Antibody variants against ribosomal protein bL17

The target is bacterial large ribosomal subunit protein bL17: MRHKLAGRKFNRTSAHRQAMFKNMAVSLIEHELIKTTLPKAKDLRRVIEPMITHAKNNDTVAARRLAFARLRDRAAVQKLFAELAPRYQERAGGYVRILKCDFRAGDQAPMAYVELVDRPVAE

The starting antibody Fv, with heavy chain (HC) and light chain (LC) each numbered sequentially: VH: QVQLQQSGPRLVRPSQTLSLTCAISGDSVSNSDYAWSWIRQSPSRGLEWLGRTYPYKGGSNEYAVSVKSRITVNPDTSRNQFTLQLNSVTPEDTALYYCARSSVLLPGSIFGYWGQGTLVTVSS VL: QSALTQPASVSGSPGQSITISCTGTSSVVRYFFAVTWYQQHPDKAPKVLLYYNSRRPSGVSSRFSGSKSGNTASLTISGLQAEDQADYHCSSEVSISEAVFGGGTKLTVL

Here is the predicted structure of the unmutated complex.
């Protein structure tokens, strides 16, 4: 698909949304489990799963620079390539699980936990 | 470095309103990545989360069921602070009160930064 | 009553390992049960020691470890040091909005 959505890349709402998704992506990579709204959880999965797939298949300077352009966080890029990519080498996809939860009391937003499958736990 | 500095009276009479202030440095109260809470601690009840504000556009407040009829948490973006008001206090509201910050992306039980604490005594 | 139950006190000698338990009731177990542990020294605010049962923030010693089995989370302190003498609290969500704390455990280093 070559068309961009309606030229919205320059409005303040679009830039704010992109910054918010960068922060969520960085947080998911760092913590491997986060809480957000269900729509944002689904959107985050669509961003993160291709990043993991690309990192699995191509650990080059160019690939790391591309990931940095999206994440803008050096520690997150390092973890993506050094920890997450090796972890999921034998998995064809589906690295992110969404766990629906209750609605937020104030605005009744549908909430969800977003986690990386097979995340390390000390049990 | 983020710091939370508390202020407010240390003695409040029964039936009056307890009011405390938490001033924020190193961050903004309106930062949409964070929520701002009040937590209290007493020997009989331990730590109790009281309420939380999300002081960005579209945010809302959340309150513990035990105090929701009496509590208000208000942000003040012009002074970069937030306040607690607890109405109709009784001696059971005597506690050490903390303000705290949490990430909106983590469970609401994870408070990464805390104020220094303010001991409030409710007594006539 | 508290939705999270901790022992009131535990003790140990320097160099030993000790474990503090945190047991959730149906109100927290029915919800997503992930425990945060706090260390609190006298006259200080609590500090996050572990979150998501076992994850250490930057700057927390690897002597602190955590686990969860069923309804019970555990904090283990290995190589006990005098500086570990403090109160320890567990916390979890009881609903999407409300956080709850255990009653706290006083650790005495003998």
């Amino acid at each position: 698909m070559r068309h961009k959505l309606a030229g919205r890349k320059f409005n303040r709402t679009s830039a704010h949304r992109q910054a918010m998704f960068k922060n969520m992506a960085v947080s998911l990579i760092e913590h491997e489990l986060i809480k957000t709204t269900l729509p944002k959880a689904k959107d985050l999965r669509r961003v993160i799963e291709p990043m993991i797939t690309h990192a699995k298949n191509n650990d080059t300077v160019a690939a790391r620079r591309l990931a940095f352009a999206r994440l803008r966080d050096r520690a997150a890029v390092q973890k993506l390539f050094a920890e997450l990519a090796p972890r999921y080498q034998e998995r064809a996809g589906g690295y992110v699980r969404i766990l629906k939860c209750d609605f937020r009391a104030g605005d009744q937003a549908p909430m969800a936990y977003v986690e990386l499958v097979d995340r390390p736990v000390a049990e | 470095q983020v710091q939370l500095q508390q202020s407010g009276p240390r003695l409040v009479r029964p039936s009056q309103t307890l009011s405390l202030t938490c001033a924020i440095s190193g961050d903004s109260v309106s930062n949409s990545d964070y929520a701002w809470s009040w937590i209290r601690q007493s020997p009989s009840r331990g730590l109790e989360w009281l309420g939380r504000t999300y002081p960005y556009k579209g945010g809302s407040n959340e309150y513990a069921v035990s105090v929701k009829s009496r509590i208000t948490v208000n942000p003040d973006t012009s002074r970069n602070q937030f306040t607690l008001q607890l109405n109709s206090v009784t001696p059971e509201d005597t506690a050490l009160y903390y303000c705290a910050r949490s990430s909106v992306l983590l469970p609401g039980s994870i408070f990464g930064y805390w104020g220094q604490g303010t001991l409030v005594t409710v007594s006539s | 009553q508290s939705a999270l139950t901790q022992p009131a006190s535990v003790s140990g000698s320097p160099g030993q390992s000790i474990t503090i338990s945190c047991t959730g009731t149906s109100s927290v177990v029915r919800y997503f049960f992930a425990v945060t542990w706090y260390q609190q020294h006298p006259d200080k605010a609590p500090k996050v020691l572990l979150y998501y049962n076992s994850r250490r923030p930057s700057g927390v010693s690897s002597r602190f470890s955590g686990s969860k089995s069923g309804n019970t989370a555990s904090l283990t302190i290995s190589g006990l040091q005098a500086e570990d003498q403090a109160d320890y609290h567990c916390s979890s969500e009881v609903s999407i909005s409300e956080a709850v704390f255990g009653g706290g455990t006083k650790l005495t280093v003998l």

Every structure and every change in binding described here comes from prediction, not measurement.

One would expect the LC Y51Q variant, compared with the starting design, to bind the target more weakly. LC Y51 is a framework residue that lies against target H31 and hydrogen-bonds to it. Glutamine can also form hydrogen bonds, but it is shorter and has no ring to set against the histidine. That may be the cost, although the variant cannot be placed reliably on the target. The starting design remains the running best.

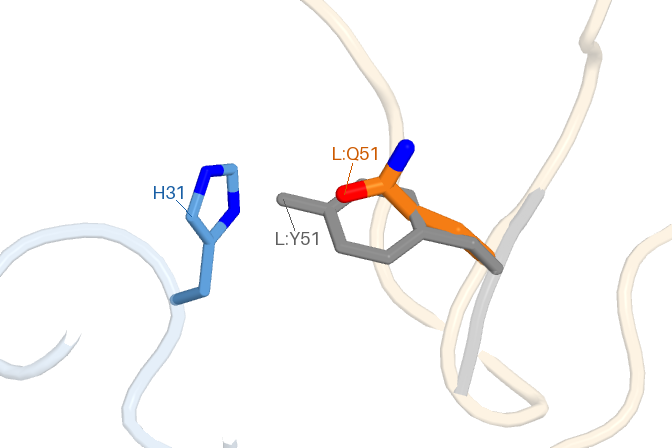
LC Y51Q overlaid on the earlier pose beside target H31, with the old side chain gray, the new one orange and the target blue. Throughout, dashed lines are the polar contacts of just the one model drawn; the text goes by what most predictions agree on, which may be fewer bonds.

Think of HC L105Y with HC P107F as a predicted downgrade to binding. Both sit in CDR-H3. In the running best, HC L105 rests against target M24 and I34 and makes a backbone-to-backbone hydrogen bond with target K35, while HC P107 meets target Y113. The variant's pose is uncertain. Bulky rings could crowd this stretch, and losing proline could loosen the loop, but neither substitution is tested alone. Both are dropped.

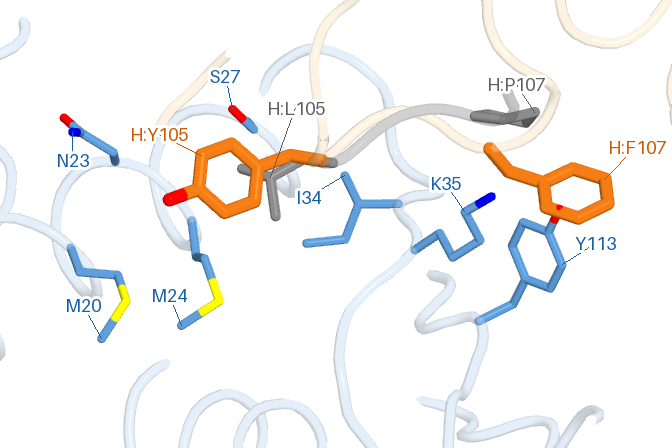
HC L105Y and P107F overlaid on the earlier pose, near target M24, I34, K35 and Y113.

In the LC N53S and LC I96V variant, the predicted bond with the target is stronger than in the running best. LC position 53, in CDR-L2, has no lasting target contact before or after. In CDR-L3, valine keeps isoleucine's backbone hydrogen bond to target K35 and its contacts with target K35, C101, D102 and M111. Elsewhere, HC P107 now reaches target L33, I34 and K35, while LC E93 loses its hydrogen bond to target Y113. The smaller valine may let CDR-H3 settle closer, though an indirect effect of the serine is also possible. Both substitutions carry forward.

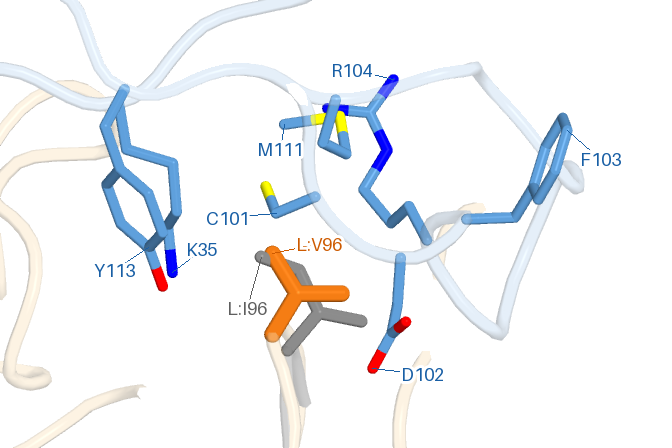
LC I96V among target K35, C101, D102 and M111.

Given HC V104D and HC L106S, the variant is expected to fall far short of the running best in binding the target. Before the change, these CDR-H3 residues offer nonpolar surface: HC V104 grazes target K35, and HC L106 leans on target H31. Aspartate might seem a natural partner for the lysine, but no dependable pose emerges to support that pairing. Serine probably leaves the histidine less covered, and a charge in this nonpolar loop may be hard to accommodate. Neither is kept.

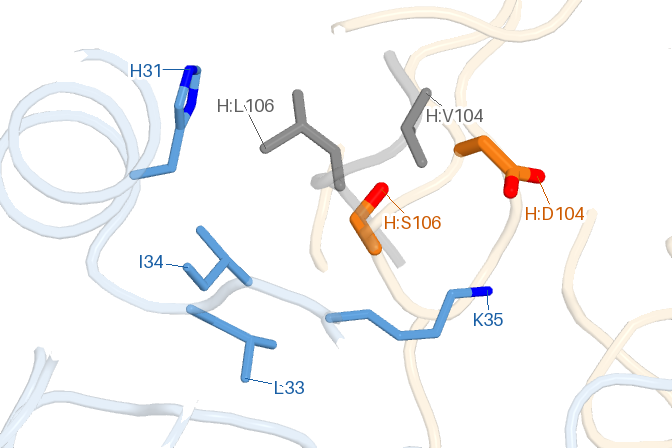
HC V104D and L106S overlaid on the earlier pose, with target H31, L33, I34 and K35.

Owing to HC D33L and LC F33E, the complex is predicted to weaken. In CDR-H1, the leucine trades a hydrogen bond with target N23 for a packing contact. In CDR-L1, the glutamate gives up phenylalanine's contacts with target L33 and Y113. It forms a salt bridge with target R119 but also sits near the like charge of target E115. Lost nonpolar contact and repulsion plausibly outweigh the new bridge, though this pair alone cannot apportion the loss. The running best stands.

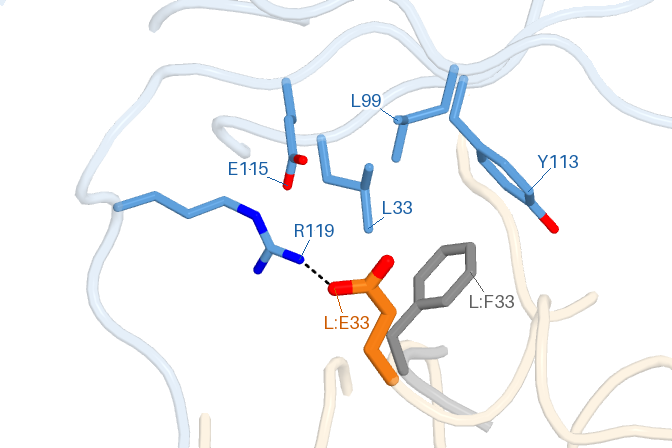
LC F33E with target L33, Y113, E115 and R119.

The modelled grip of the HC G59R and LC A34L variant on the target tightens greatly. Neither original residue has a stable target contact. The arginine, in CDR-H2, lies along target R104 despite their shared positive charge, and the leucine, in CDR-L1, reaches target L33. Neighbouring contacts shift too: LC Y31 picks up target C101 and LC F32 picks up target L33 and L99, while LC F33 leaves target L33 and Y113. LC R55 loses its hydrogen bond to the backbone of target H31. A better fit of CDR-L1 over the nonpolar strand surface is a reasonable explanation, but the substitutions arrive together. Both join the running best.

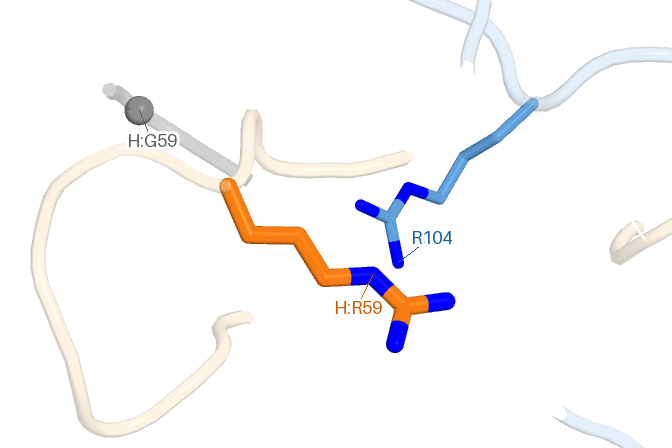
HC G59R beside target R104, with the earlier binder overlaid on the new pose.

One would expect the HC L106M variant, compared with the running best, to bind the target more weakly. Methionine touches target H31 as leucine does. HC L105 even gains contact with target I34, and LC R55 recovers its hydrogen bond to the target H31 backbone, so the contacts do not explain the decline. Perhaps branched leucine fits here better than a longer, more flexible chain. HC L106 stays.

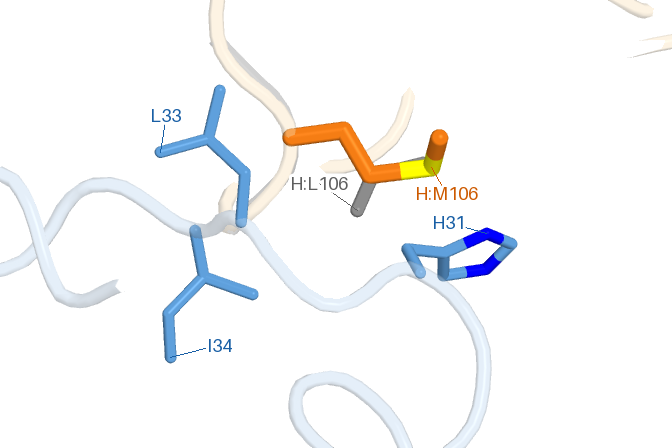
HC L106M with target H31, L33 and I34.

Think of LC Y51W with LC S95N as a downgrade to computed binding. Tryptophan stays against target H31 but lacks tyrosine's hydrogen bond to it. LC position 95, in CDR-L3, makes no consistent contact either way. CDR-L2 also changes: LC Y52 loses target H31, LC S54 loses target A122, and LC R55 moves its hydrogen bond from the backbone of target E30 to that of H31 while approaching the like charge of target R119. LC V96 gains target M111. Read alongside LC Y51Q, this suggests that the site suits tyrosine's combination of ring and hydroxyl, although LC S95N may contribute. Both are dropped.

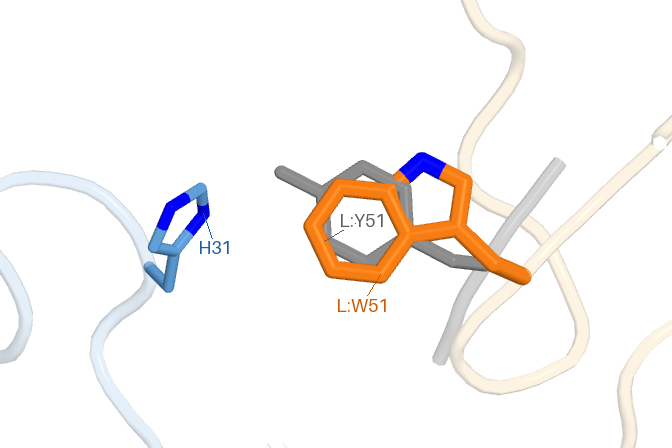
LC Y51W beside target H31.

In the HC R59E variant, the predicted bond with the target is about as strong as in the running best. Reversing the charge removes the repulsion from target R104, but the packing goes with it, and glutamate forms no lasting salt bridge. LC R55 regains its hydrogen bond to the target H31 backbone. Since the arginine appears dispensable, LC A34L is the likelier source of the earlier large gain. The running best retains HC R59.

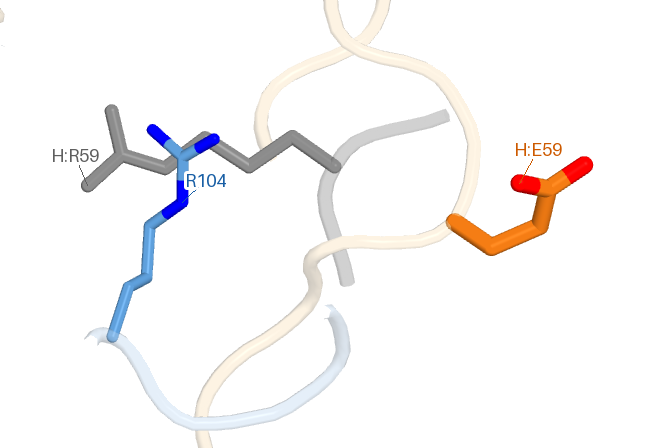
HC R59E beside target R104.

Given LC L34F and LC S53D, the variant is expected to fall short of the running best in binding the target. Phenylalanine keeps the contact with target L33 and adds target Y113, but its neighbours lose ground: LC Y31 comes away from target C101 and Y113, and LC F32 from target E115. The aspartate, like the serine it replaces, has no persistent partner. The larger ring may displace the rest of CDR-L1, though an effect of the added charge cannot be excluded. Neither carries forward.

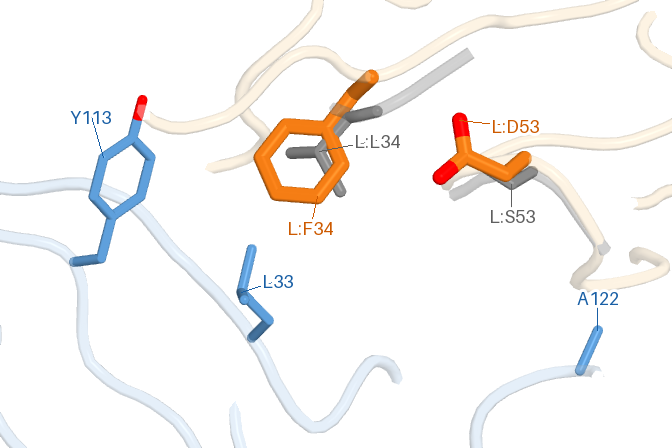
LC L34F and S53D with target L33, Y113 and A122.

With HC S60I and LC F32L, the modelled complex stays about as stable as before. In CDR-H2, serine only brushes target G106, whereas isoleucine sits against target G106 and D107. In CDR-L1, leucine preserves phenylalanine's contacts with target L33, L99 and Y113 but misses E115. HC E62 takes over from HC R59 at target R104, HC L105 gains target I34, and LC R55 bonds to the target H31 backbone. Gains and losses may cancel, or both substitutions may simply be tolerated. The running best is unchanged.

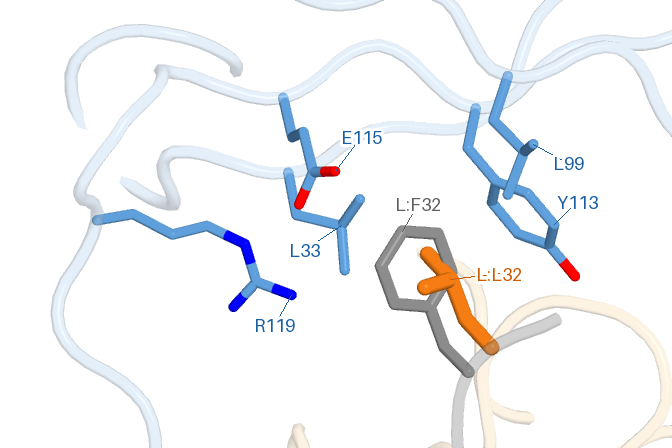
LC F32L with target L33, L99, Y113 and E115.

The grip of the HC D33L variant on the target is predicted to tighten. As before, a hydrogen bond to target N23 becomes a packing contact, and this time framework residue LC K68 also meets target A122. Leucine may cover this part of the target helix without the cost of stripping water from a carboxylate. The result points to LC F33E as the liability in the earlier pairing, although the background has changed since. HC D33L carries forward.

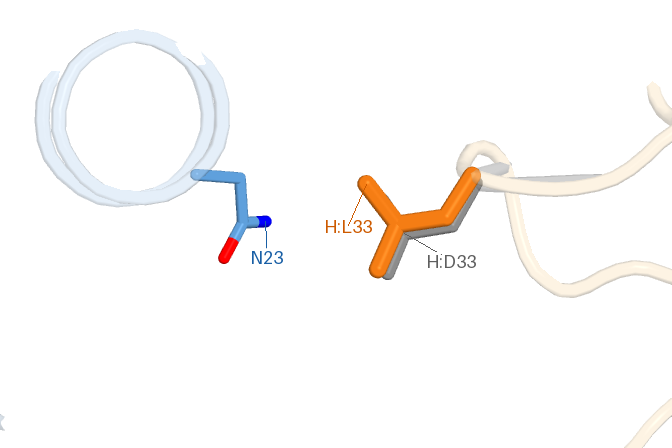
HC D33L beside target N23.

One would expect the HC L106F variant, compared with the running best, to bind the target far more weakly. The ring still contacts target H31. HC L105 gains target I34 and LC E93 gains a salt bridge with target K35, while LC K68 loses target A122. These shifts do not account for so large a drop. Together with the methionine and serine variants, it suggests a site sensitive to leucine's size and shape, where being nonpolar is not enough. Leucine is retained.

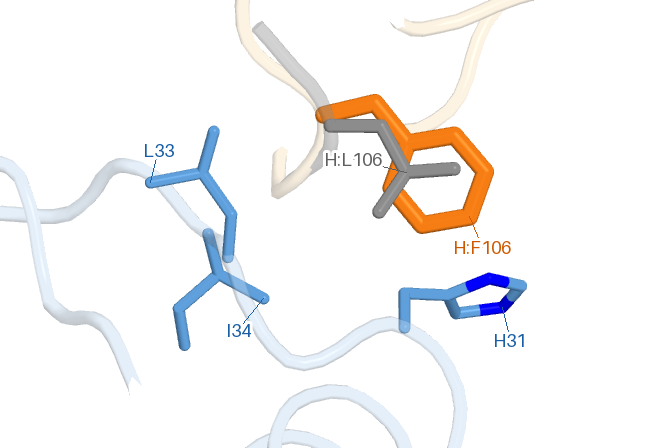
HC L106F with target H31, L33 and I34.

Think of HC V104D with LC F32Y as a large downgrade to predicted binding. The aspartate only skims target K35, as valine does, and makes no salt bridge. The tyrosine keeps target L99, Y113 and E115 and adds a hydrogen bond to E115, but loses target L33. LC K68 also loses target A122. Both variants containing HC V104D fare very poorly, which makes an uncompensated charge the leading suspect, though it is never tested alone. Neither substitution is kept.

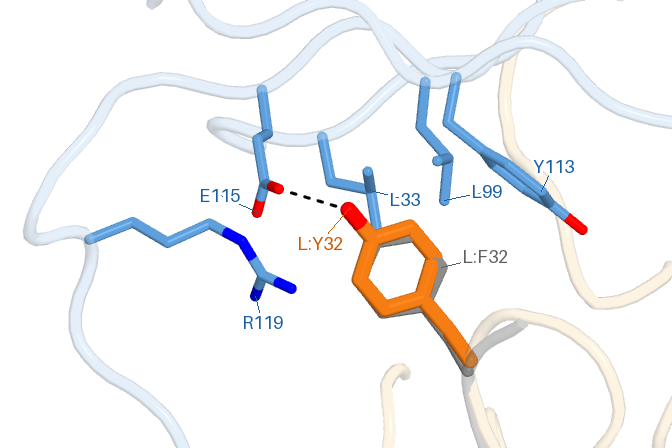
LC F32Y with target L33, L99, Y113 and E115.

The best design overall carries HC D33L, HC G59R, LC A34L, LC N53S and LC I96V. Its interface is modelled with confidence, and it is predicted to bind far better than the starting design.

Its sequence: VH: QVQLQQSGPRLVRPSQTLSLTCAISGDSVSNSLYAWSWIRQSPSRGLEWLGRTYPYKGRSNEYAVSVKSRITVNPDTSRNQFTLQLNSVTPEDTALYYCARSSVLLPGSIFGYWGQGTLVTVSS VL: QSALTQPASVSGSPGQSITISCTGTSSVVRYFFLVTWYQQHPDKAPKVLLYYSSRRPSGVSSRFSGSKSGNTASLTISGLQAEDQADYHCSSEVSVSEAVFGGGTKLTVL

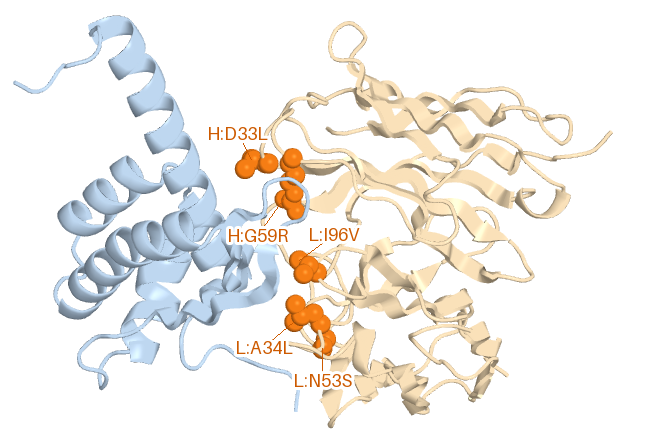
The whole final complex, with the target pale blue, the binder pale orange and the side chains that differ from the start as orange spheres.

Against bL17, the predictions favor closely fitted nonpolar side chains over the strand surface formed by target L33, I34, K35, L99 and Y113. In CDR-H3, that means HC L105, which also meets target M24 and bonds to the K35 backbone, and HC P107. In CDR-L1, it means leucine at LC 34 beside LC Y31 and a nonpolar residue at LC 32, where leucine seems tolerated in place of phenylalanine. LC V96 adds a backbone hydrogen bond to target K35. Around target H31, the predictions favor leucine at HC 106 and a hydrogen-bonding tyrosine at LC 51, supported by LC Y52 and R55. Opposite target N23, they favor leucine over aspartate at HC 33, while HC 59 accepts either charge.

The predictions disfavor every tested replacement of HC L106 and LC Y51. On the less direct evidence of paired substitutions, they also argue against acidic residues at HC 104 and LC 33, and against aromatic bulk at HC 105, HC 107 and LC 34. A new salt bridge or hydrogen bond does not by itself signal better predicted binding, and preserving the fit of the neighbouring residues appears to matter more.